Shaping a nanobody against a Castellaniella cupredoxin domain

A histidine on a helix, with loops and strands nearby, marks the binding site on our target, a cupredoxin domain-containing protein from Castellaniella. The binder is a 122-residue nanobody. Nothing here is measured; every structure and outcome is a computed prediction.

Target sequence: MPAHAPAHTPAHAQEHAQPERVIEIAMDDAMRFHPDRIPVRPGETVRLRLHNAGRLAHEFVLGKPDEILAHAQEMRAHPGMPAHHEANALTLEPGRSGELVWTFAQPGTLDFACTIPGHYEAGMRGRFLIE

Starting nanobody: QVQLQESGGGLVQAGGSLRLSCAASGTLSNVVQMGWYRQAPGKERELVASITDDGSTNYADSVKGRFTISRDNAKNTVYLQMNSLKPEDTAVYYCAVLRILPSNPYGTHLYWGQGTQVTVSS

This is the structural model for those sequences.
């Protein structure tokens, strides 16, 4: 188990204190997140608005590198199966948007990636800088 | 099923220029991206530049303004024009092609060339 994410609620982001910063992240078929390096502050709660601007399915998985690798291995073991909704992950079909709400508790870095086979290897990843 | 042949590497003085070429052949249906990656000794392979099937480009920050990716669709060839080269650009440069696999809407595969050495002397 990743040390990790708050309790999962499949249909809704968890409620947090307002006003909260909104960060918009686009995903595209160039295998990139825009932006791909995002500064945040320790203790900050943000609403991540994700948009798939491509023609392929894309995924946003938030975690430490080993957690992201484990998720990627799960995806390879079940080809053709859509990823499940999780507190730290969202799969978006072409043209769709979704949201995750996240609190960055500790200074350091936290990675995000698309773990669909080929996408991660092509460089579809990014990083939060928690400073 | 995709064969990639890189050319154009070599030794060049700092401030100089090189142009890399990568010819793709084999099964080229559903190619969504072509690109250049590089790997210096002891480092991970990193993206240098990519170009999508609709012509959109992406560059690593370290090469923006110095390198230009382009493609010739008639020849299935991608190019990397490298200007204002620095010793830090020394690496093996790999061509890569990302292709959607048939019958798997969540499956793509990244094909790699064998690499071409670029060495920038000070």
């Amino acid at each position: 188990m990743p040390a990790h994410a708050p309790a999962h609620t499949p249909a809704h982001a968890q409620e947090h204190a307002q006003p909260e910063r909104v960060i918009e992240i686009a995903m595209d078929d160039a295998m990139r997140f825009h932006p791909d390096r995002i500064p945040v502050r320790p203790g900050e709660t943000v609403r991540l608005r994700l948009h798939n601007a491509g023609r392929l399915a894309h995924e946003f998985v938030l975690g430490k590198p080993d957690e992201i690798l484990a998720h990627a291995q799960e995806m390879r073991a079940h080809p053709g199966m859509p990823a499940h909704h999780e507190a730290n992950a969202l799969t978006l079909e072409p043209g769709r948007s979704g949201e995750l709400v996240w609190t960055f508790a500790q200074p350091g870095t936290l990675d995000f990636a698309c773990t669909i086979p080929g996408h991660y290897e092509a460089g579809m990843r990014g990083r939060f800088l928690i400073e | 099923q995709v064969q990639l042949q890189e050319s154009g590497g070599g030794l060049v003085q700092a401030g100089g220029s090189l142009r890399l070429s990568c010819a793709a052949s084999g099964t080229l249906s559903n190619v969504v991206q072509m690109g250049w990656y590089r790997q210096a000794p002891g480092k991970e392979r990193e993206l240098v530049a990519s170009i999508t099937d609709d012509g959109s480009t992406n560059y690593a920050d370290s090469v923006k303004g110095r390198f230009t990716i382009s493609r010739d669709n008639a020849k299935n060839t991608v190019y990397l024009q490298m200007n204002s080269l620095k010793p830090e650009d020394t690496a093996v440069y790999y061509c890569a092609v990302l292709r959607i696999l048939p019958s798997n809407p969540y499956g793509t595969h990244l094909y790699w060339g064998q690499g071409t050495q670029v060495t920038v002397s000070s």

Numbering runs sequentially along each chain, not by an antibody scheme. Each step makes one replacement in the baseline, the best design so far.

Step 1. Q: Does I100A hurt or help predicted binding? A: It helps greatly. In CDR3, I100 rests against target L56, which alanine only grazes. Binder P105 now meets L56 and forms a backbone hydrogen bond with target A57, and binder Q33 bonds to the target's A30 backbone, although binder Y106 leaves target G80 and P82. Less bulk probably lets the loop settle better. I100A joins the baseline.

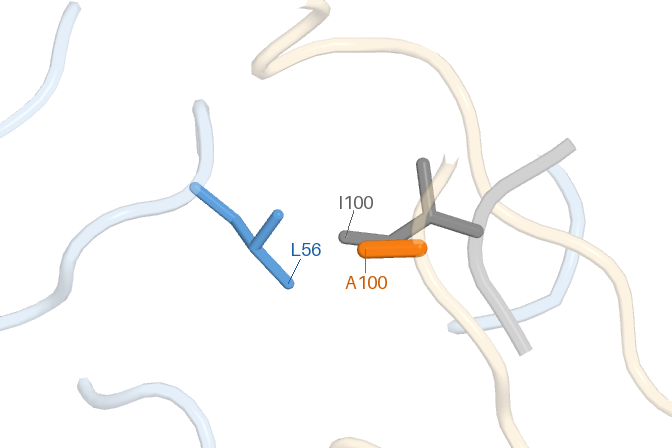
I100A beside target L56, with the old side chain gray, the new one orange and the target blue. Dashes in these pictures mark polar contacts in a single prediction; a bond that most other predictions lack is treated as absent in the text.

Step 2. Q: Does T108E improve modelled recognition of the target? A: No, recognition worsens sharply. T108 in CDR3 touches target L56 and H119, hydrogen-bonding to that histidine and to the target's P117 backbone. With glutamate, no reliable binding arrangement emerges. A long, charged side chain presumably cannot stand in for threonine's closely held hydroxyl.

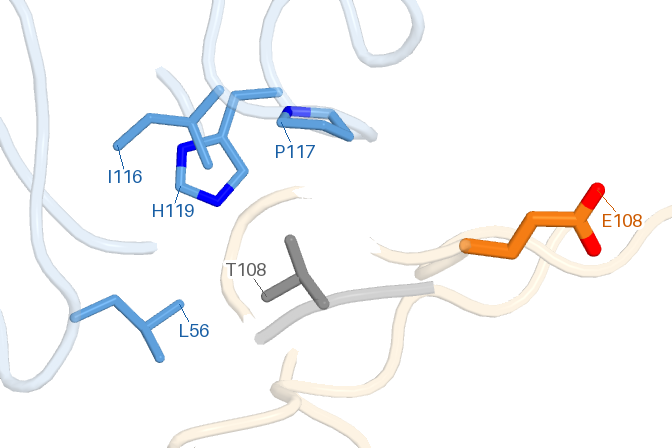
T108E overlaid on the earlier design's pose, with target L56, I116, P117 and H119.

Step 3. Q: Might V32F make this a weaker binder? A: Not weaker, just about equivalent in the prediction. V32 in CDR1 lies against target D29 and L56, and phenylalanine also reaches target R55. The pose shifts: binder D54 gains a salt bridge to R55, while binder Y37 loses its hydrogen bond to target A122, among other trades. These seem to cancel, and valine stays.

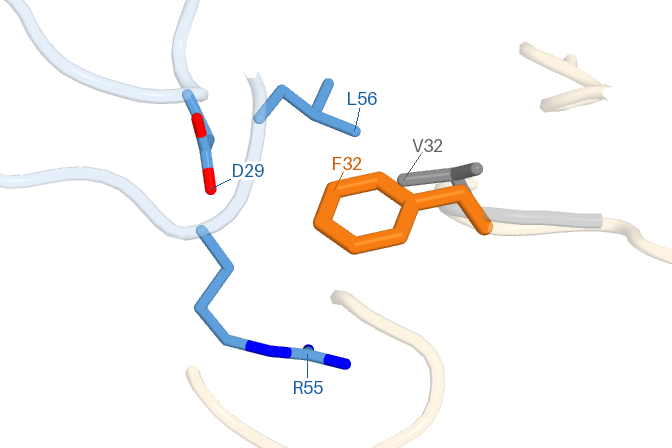
V32F, with the old binder overlaid on the new pose, near target D29, R55 and L56.

Step 4. Q: Is Y106N expected to hurt or help binding? A: It hurts. Y106 in CDR3 presses on target A57 and E93 and hydrogen-bonds to E93. Asparagine bonds to target A57 and, through its backbone, H119, but gives up E93, and binder P105 loses its hold on target L56 and A57. The new bonds apparently cannot make up for the tyrosine.

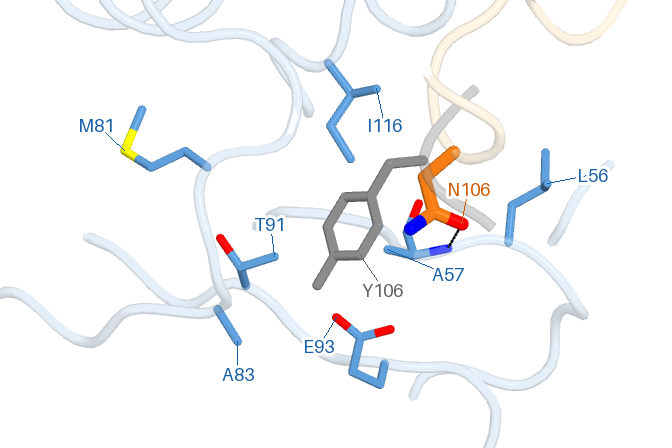
Y106N among target residues including L56, A57 and E93.

Step 5. Q: Does Q33G confer better recognition? A: No, predicted recognition worsens. Q33 in CDR1 hydrogen-bonds to the backbone of target A30, whereas glycine makes no lasting contact. The cost could come from the emptied space or a looser backbone as much as from the missing bond.

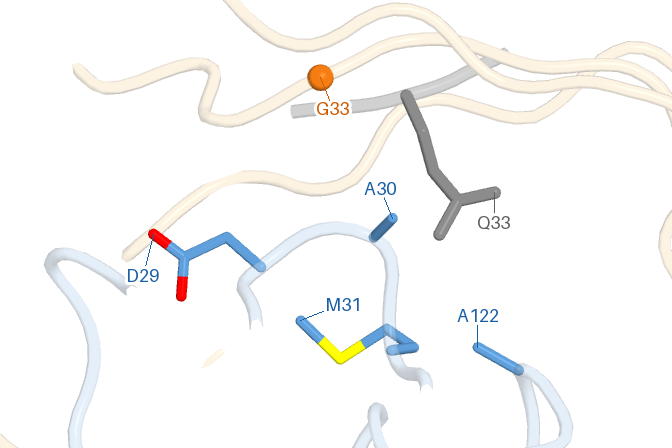
Q33G with target D29, A30, M31 and A122.

Step 6. Q: Could you tell me whether S103G weakens binding? A: It is predicted to strengthen it, in fact. Neither residue at this CDR3 position keeps steady contact with the target. Binder Y106 gains a hydrogen bond to the target's A83 backbone, while binder Q33 loses its bond to target A30. That exchange does not clearly explain the gain; glycine may ease a bend in the loop. S103G is carried forward.

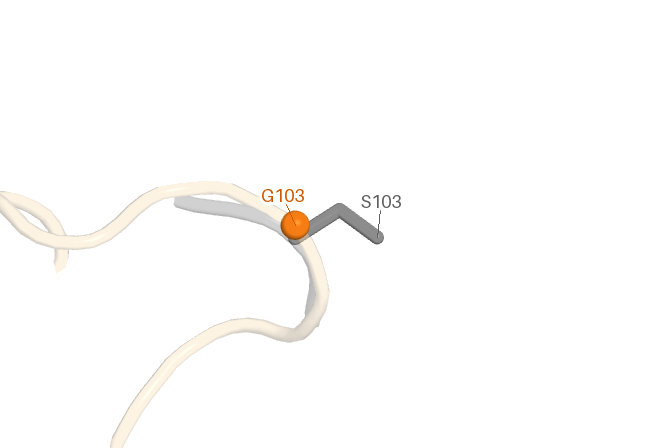
S103G, with no target residue near enough to draw.

Step 7. Q: Would you say V32W hurts or helps? A: It hurts predicted binding badly. Tryptophan keeps valine's contact with target L56 but trades target D29 for R55, and binder P105 separates from target P94. These small changes hardly explain the loss. Since phenylalanine is tolerated, the larger double ring may exceed the available room.

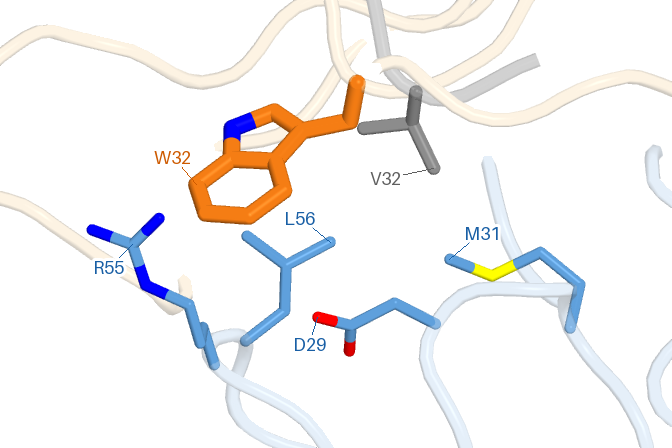
V32W with target D29, M31, R55 and L56.

Step 8. Q: Does Y106L improve recognition? A: No, computed recognition is far worse. The baseline tyrosine lies against target A57, T91, E93 and I116, with hydrogen bonds to E93 and the A83 backbone. Leucine merely brushes target M75, I116 and P117, and binder P105 loses its contacts too. A new salt bridge from binder E44 to target R125 does not compensate. Hydrophobicity alone seems insufficient here.

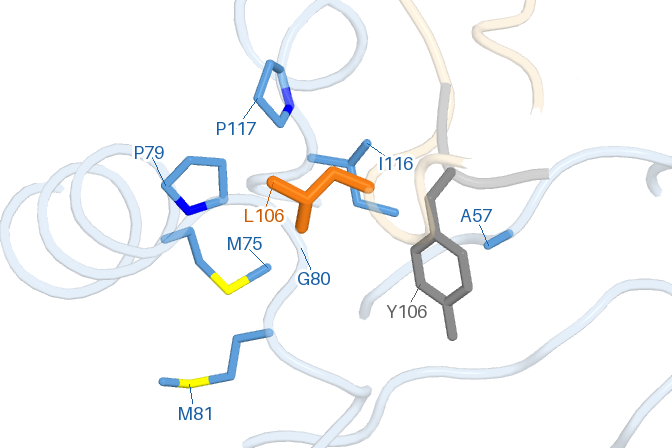
Y106L among target residues including A57, M75, I116 and P117.

Step 9. Q: Might L98Y make the nanobody a weaker binder? A: Yes, it is predicted to be much weaker. L98 in CDR3 nestles against target M31 and G118, while the tyrosine variant cannot be placed on the target with confidence. A rigid ring with a polar tip is probably too large for this nonpolar spot.

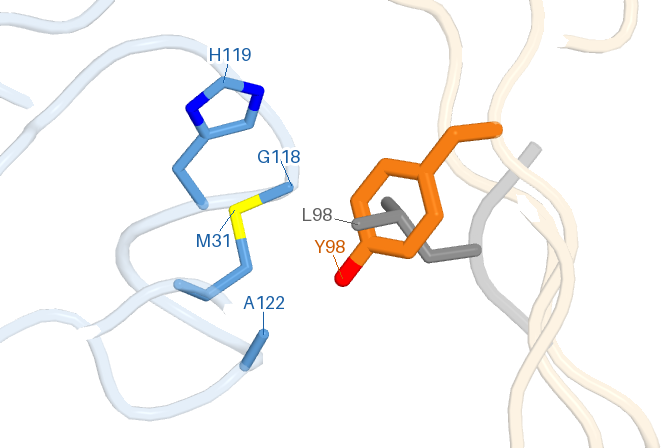
L98Y with target M31, G118, H119 and A122.

Step 10. Q: Does Y106M hurt or help modelled binding? A: It hurts greatly. Methionine preserves tyrosine's packing against target A57, T91 and I116, but loses contact with target E93 and both hydrogen bonds. This suggests that the aromatic ring, its hydroxyl or both matter beyond simply covering the surface.

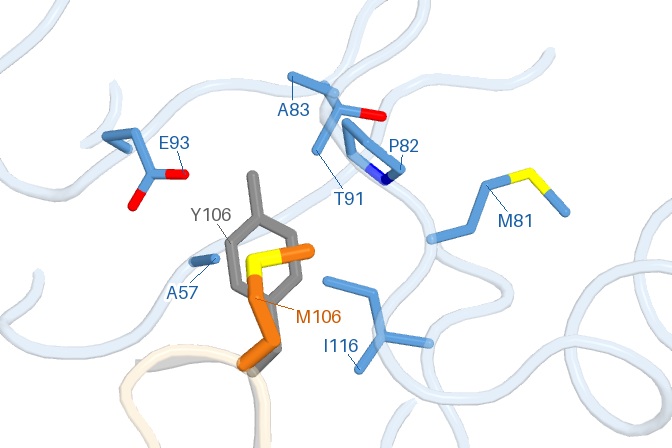
Y106M among target residues including A57, T91, E93 and I116.

Step 11. Q: Does T108I bring better recognition of the target? A: No, expected recognition declines. Isoleucine touches target L56, P117, G118 and H119, but has no hydroxyl for threonine's bonds to P117 and H119. Binder L98 also loses target G118, though binder E44 gains a salt bridge to target R125. Extra packing appears a poor exchange for those hydrogen bonds.

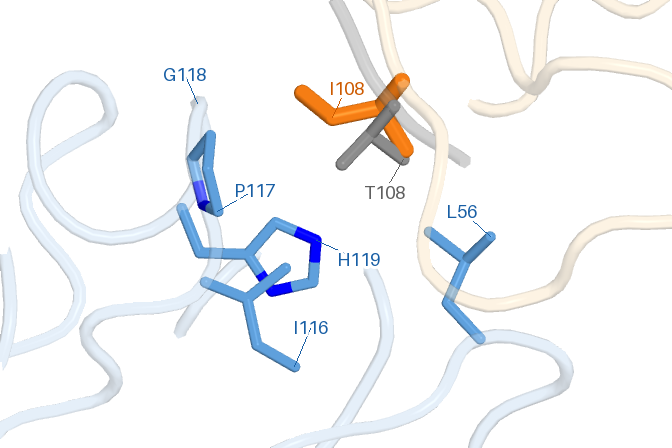
T108I with target L56, I116, P117, G118 and H119.

Step 12. Q: May I ask whether Q33L weakens the binder? A: Predicted binding is actually stronger. In this baseline, Q33 only skims target D29, A30, M31 and A122. Leucine settles against A30 and M31, whose nonpolar side chains likely suit it, and the design improves even though binder Y106 loses its bond to target A83. Q33L enters the baseline.

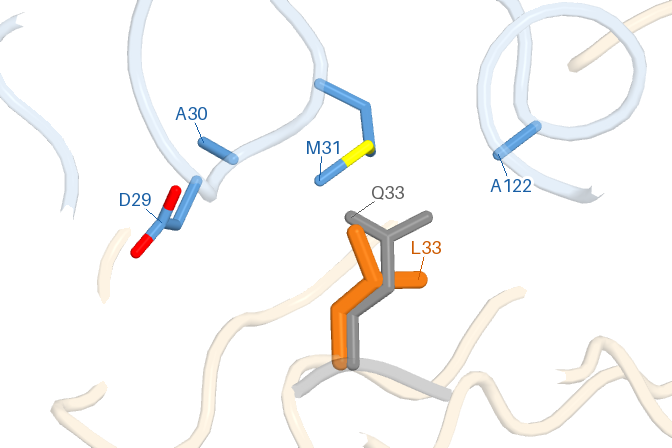
Q33L with target D29, A30, M31 and A122.

Step 13. Q: With L33 in place, does T108I hurt or help? A: It again hurts predicted binding. Isoleucine contacts target L56, G118 and H119, but the hydrogen bonds to target P117 and H119 vanish. Binder L33 also loses target M31, and binder L98 loses target G118. The same result in two backgrounds supports a role for threonine's hydroxyl.

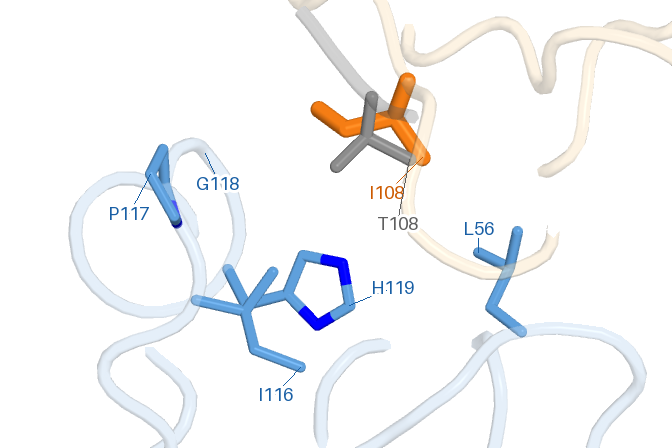
T108I beside target L56, I116, P117, G118 and H119.

Step 14. Q: Does L33N confer improved recognition? A: No, modelled recognition falls steeply. Asparagine exchanges leucine's packing against target A30 and M31 for a hydrogen bond to the A30 backbone. Binder Y106 leaves target T91, while binder D53 gains a salt bridge to target R55. As the two side chains are similar in size, nonpolar packing seems worth more here than a hydrogen bond.

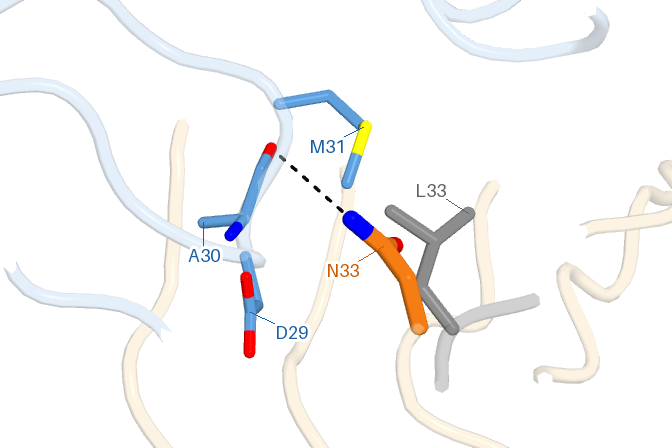
L33N with target D29, A30 and M31.

Step 15. Q: I wonder, does Y106I make a weaker binder? A: Yes, a weaker one by prediction. Isoleucine touches target G80 and I116 instead of A57, T91 and E93, and the E93 hydrogen bond is gone. Binder L33 slips off target M31, though binder D53 pairs with target R55. A short, branched side chain apparently lacks tyrosine's reach and polar tip.

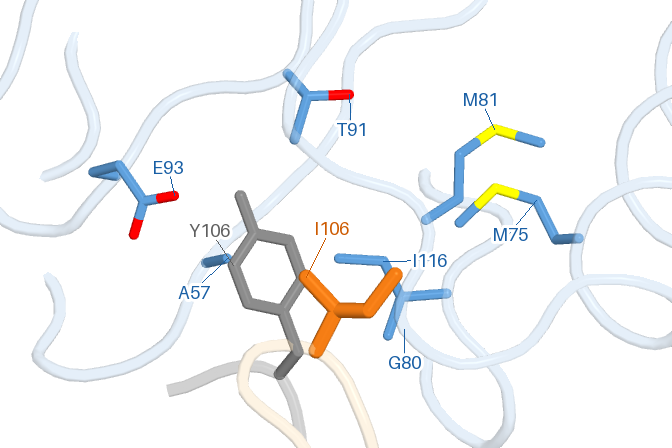
Y106I among target residues including A57, G80, E93 and I116.

The best design carries I100A, S103G and Q33L. It is predicted to bind far better than the starting nanobody, and its interface is modelled with confidence.

Final sequence: QVQLQESGGGLVQAGGSLRLSCAASGTLSNVVLMGWYRQAPGKERELVASITDDGSTNYADSVKGRFTISRDNAKNTVYLQMNSLKPEDTAVYYCAVLRALPGNPYGTHLYWGQGTQVTVSS

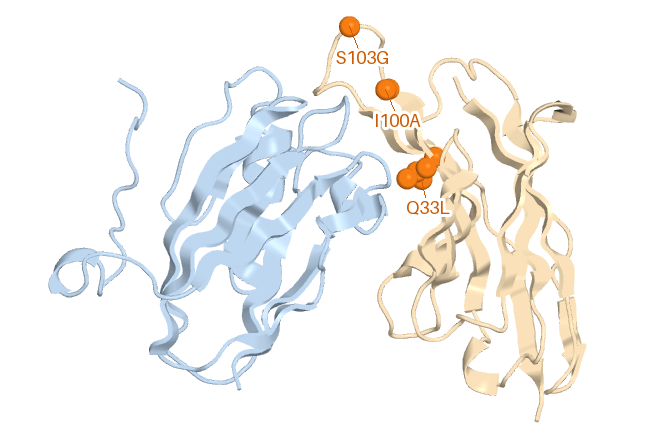
The final complex, with the target pale blue, the binder pale orange and side chains that differ from the start as orange spheres.

What does this target want from a binder? The predictions favor an interface carried largely by CDR3: tyrosine at 106 to lie on target A57 and T91 and bond to E93, threonine at 108 to bond to target H119 and the P117 backbone, and leucine at 98 against target M31 and G118. They also favor small residues nearby, with glycine at 103 and alanine at 100, the latter apparently letting binder P105 reach target L56 and A57.

In CDR1, they favor nonpolar leucine at 33 against target A30 and M31, and valine or phenylalanine at 32 beside target L56. They argue against tryptophan at 32, glycine or asparagine at 33, tyrosine at 98, aliphatic or short polar side chains at 106, and glutamate or isoleucine at 108.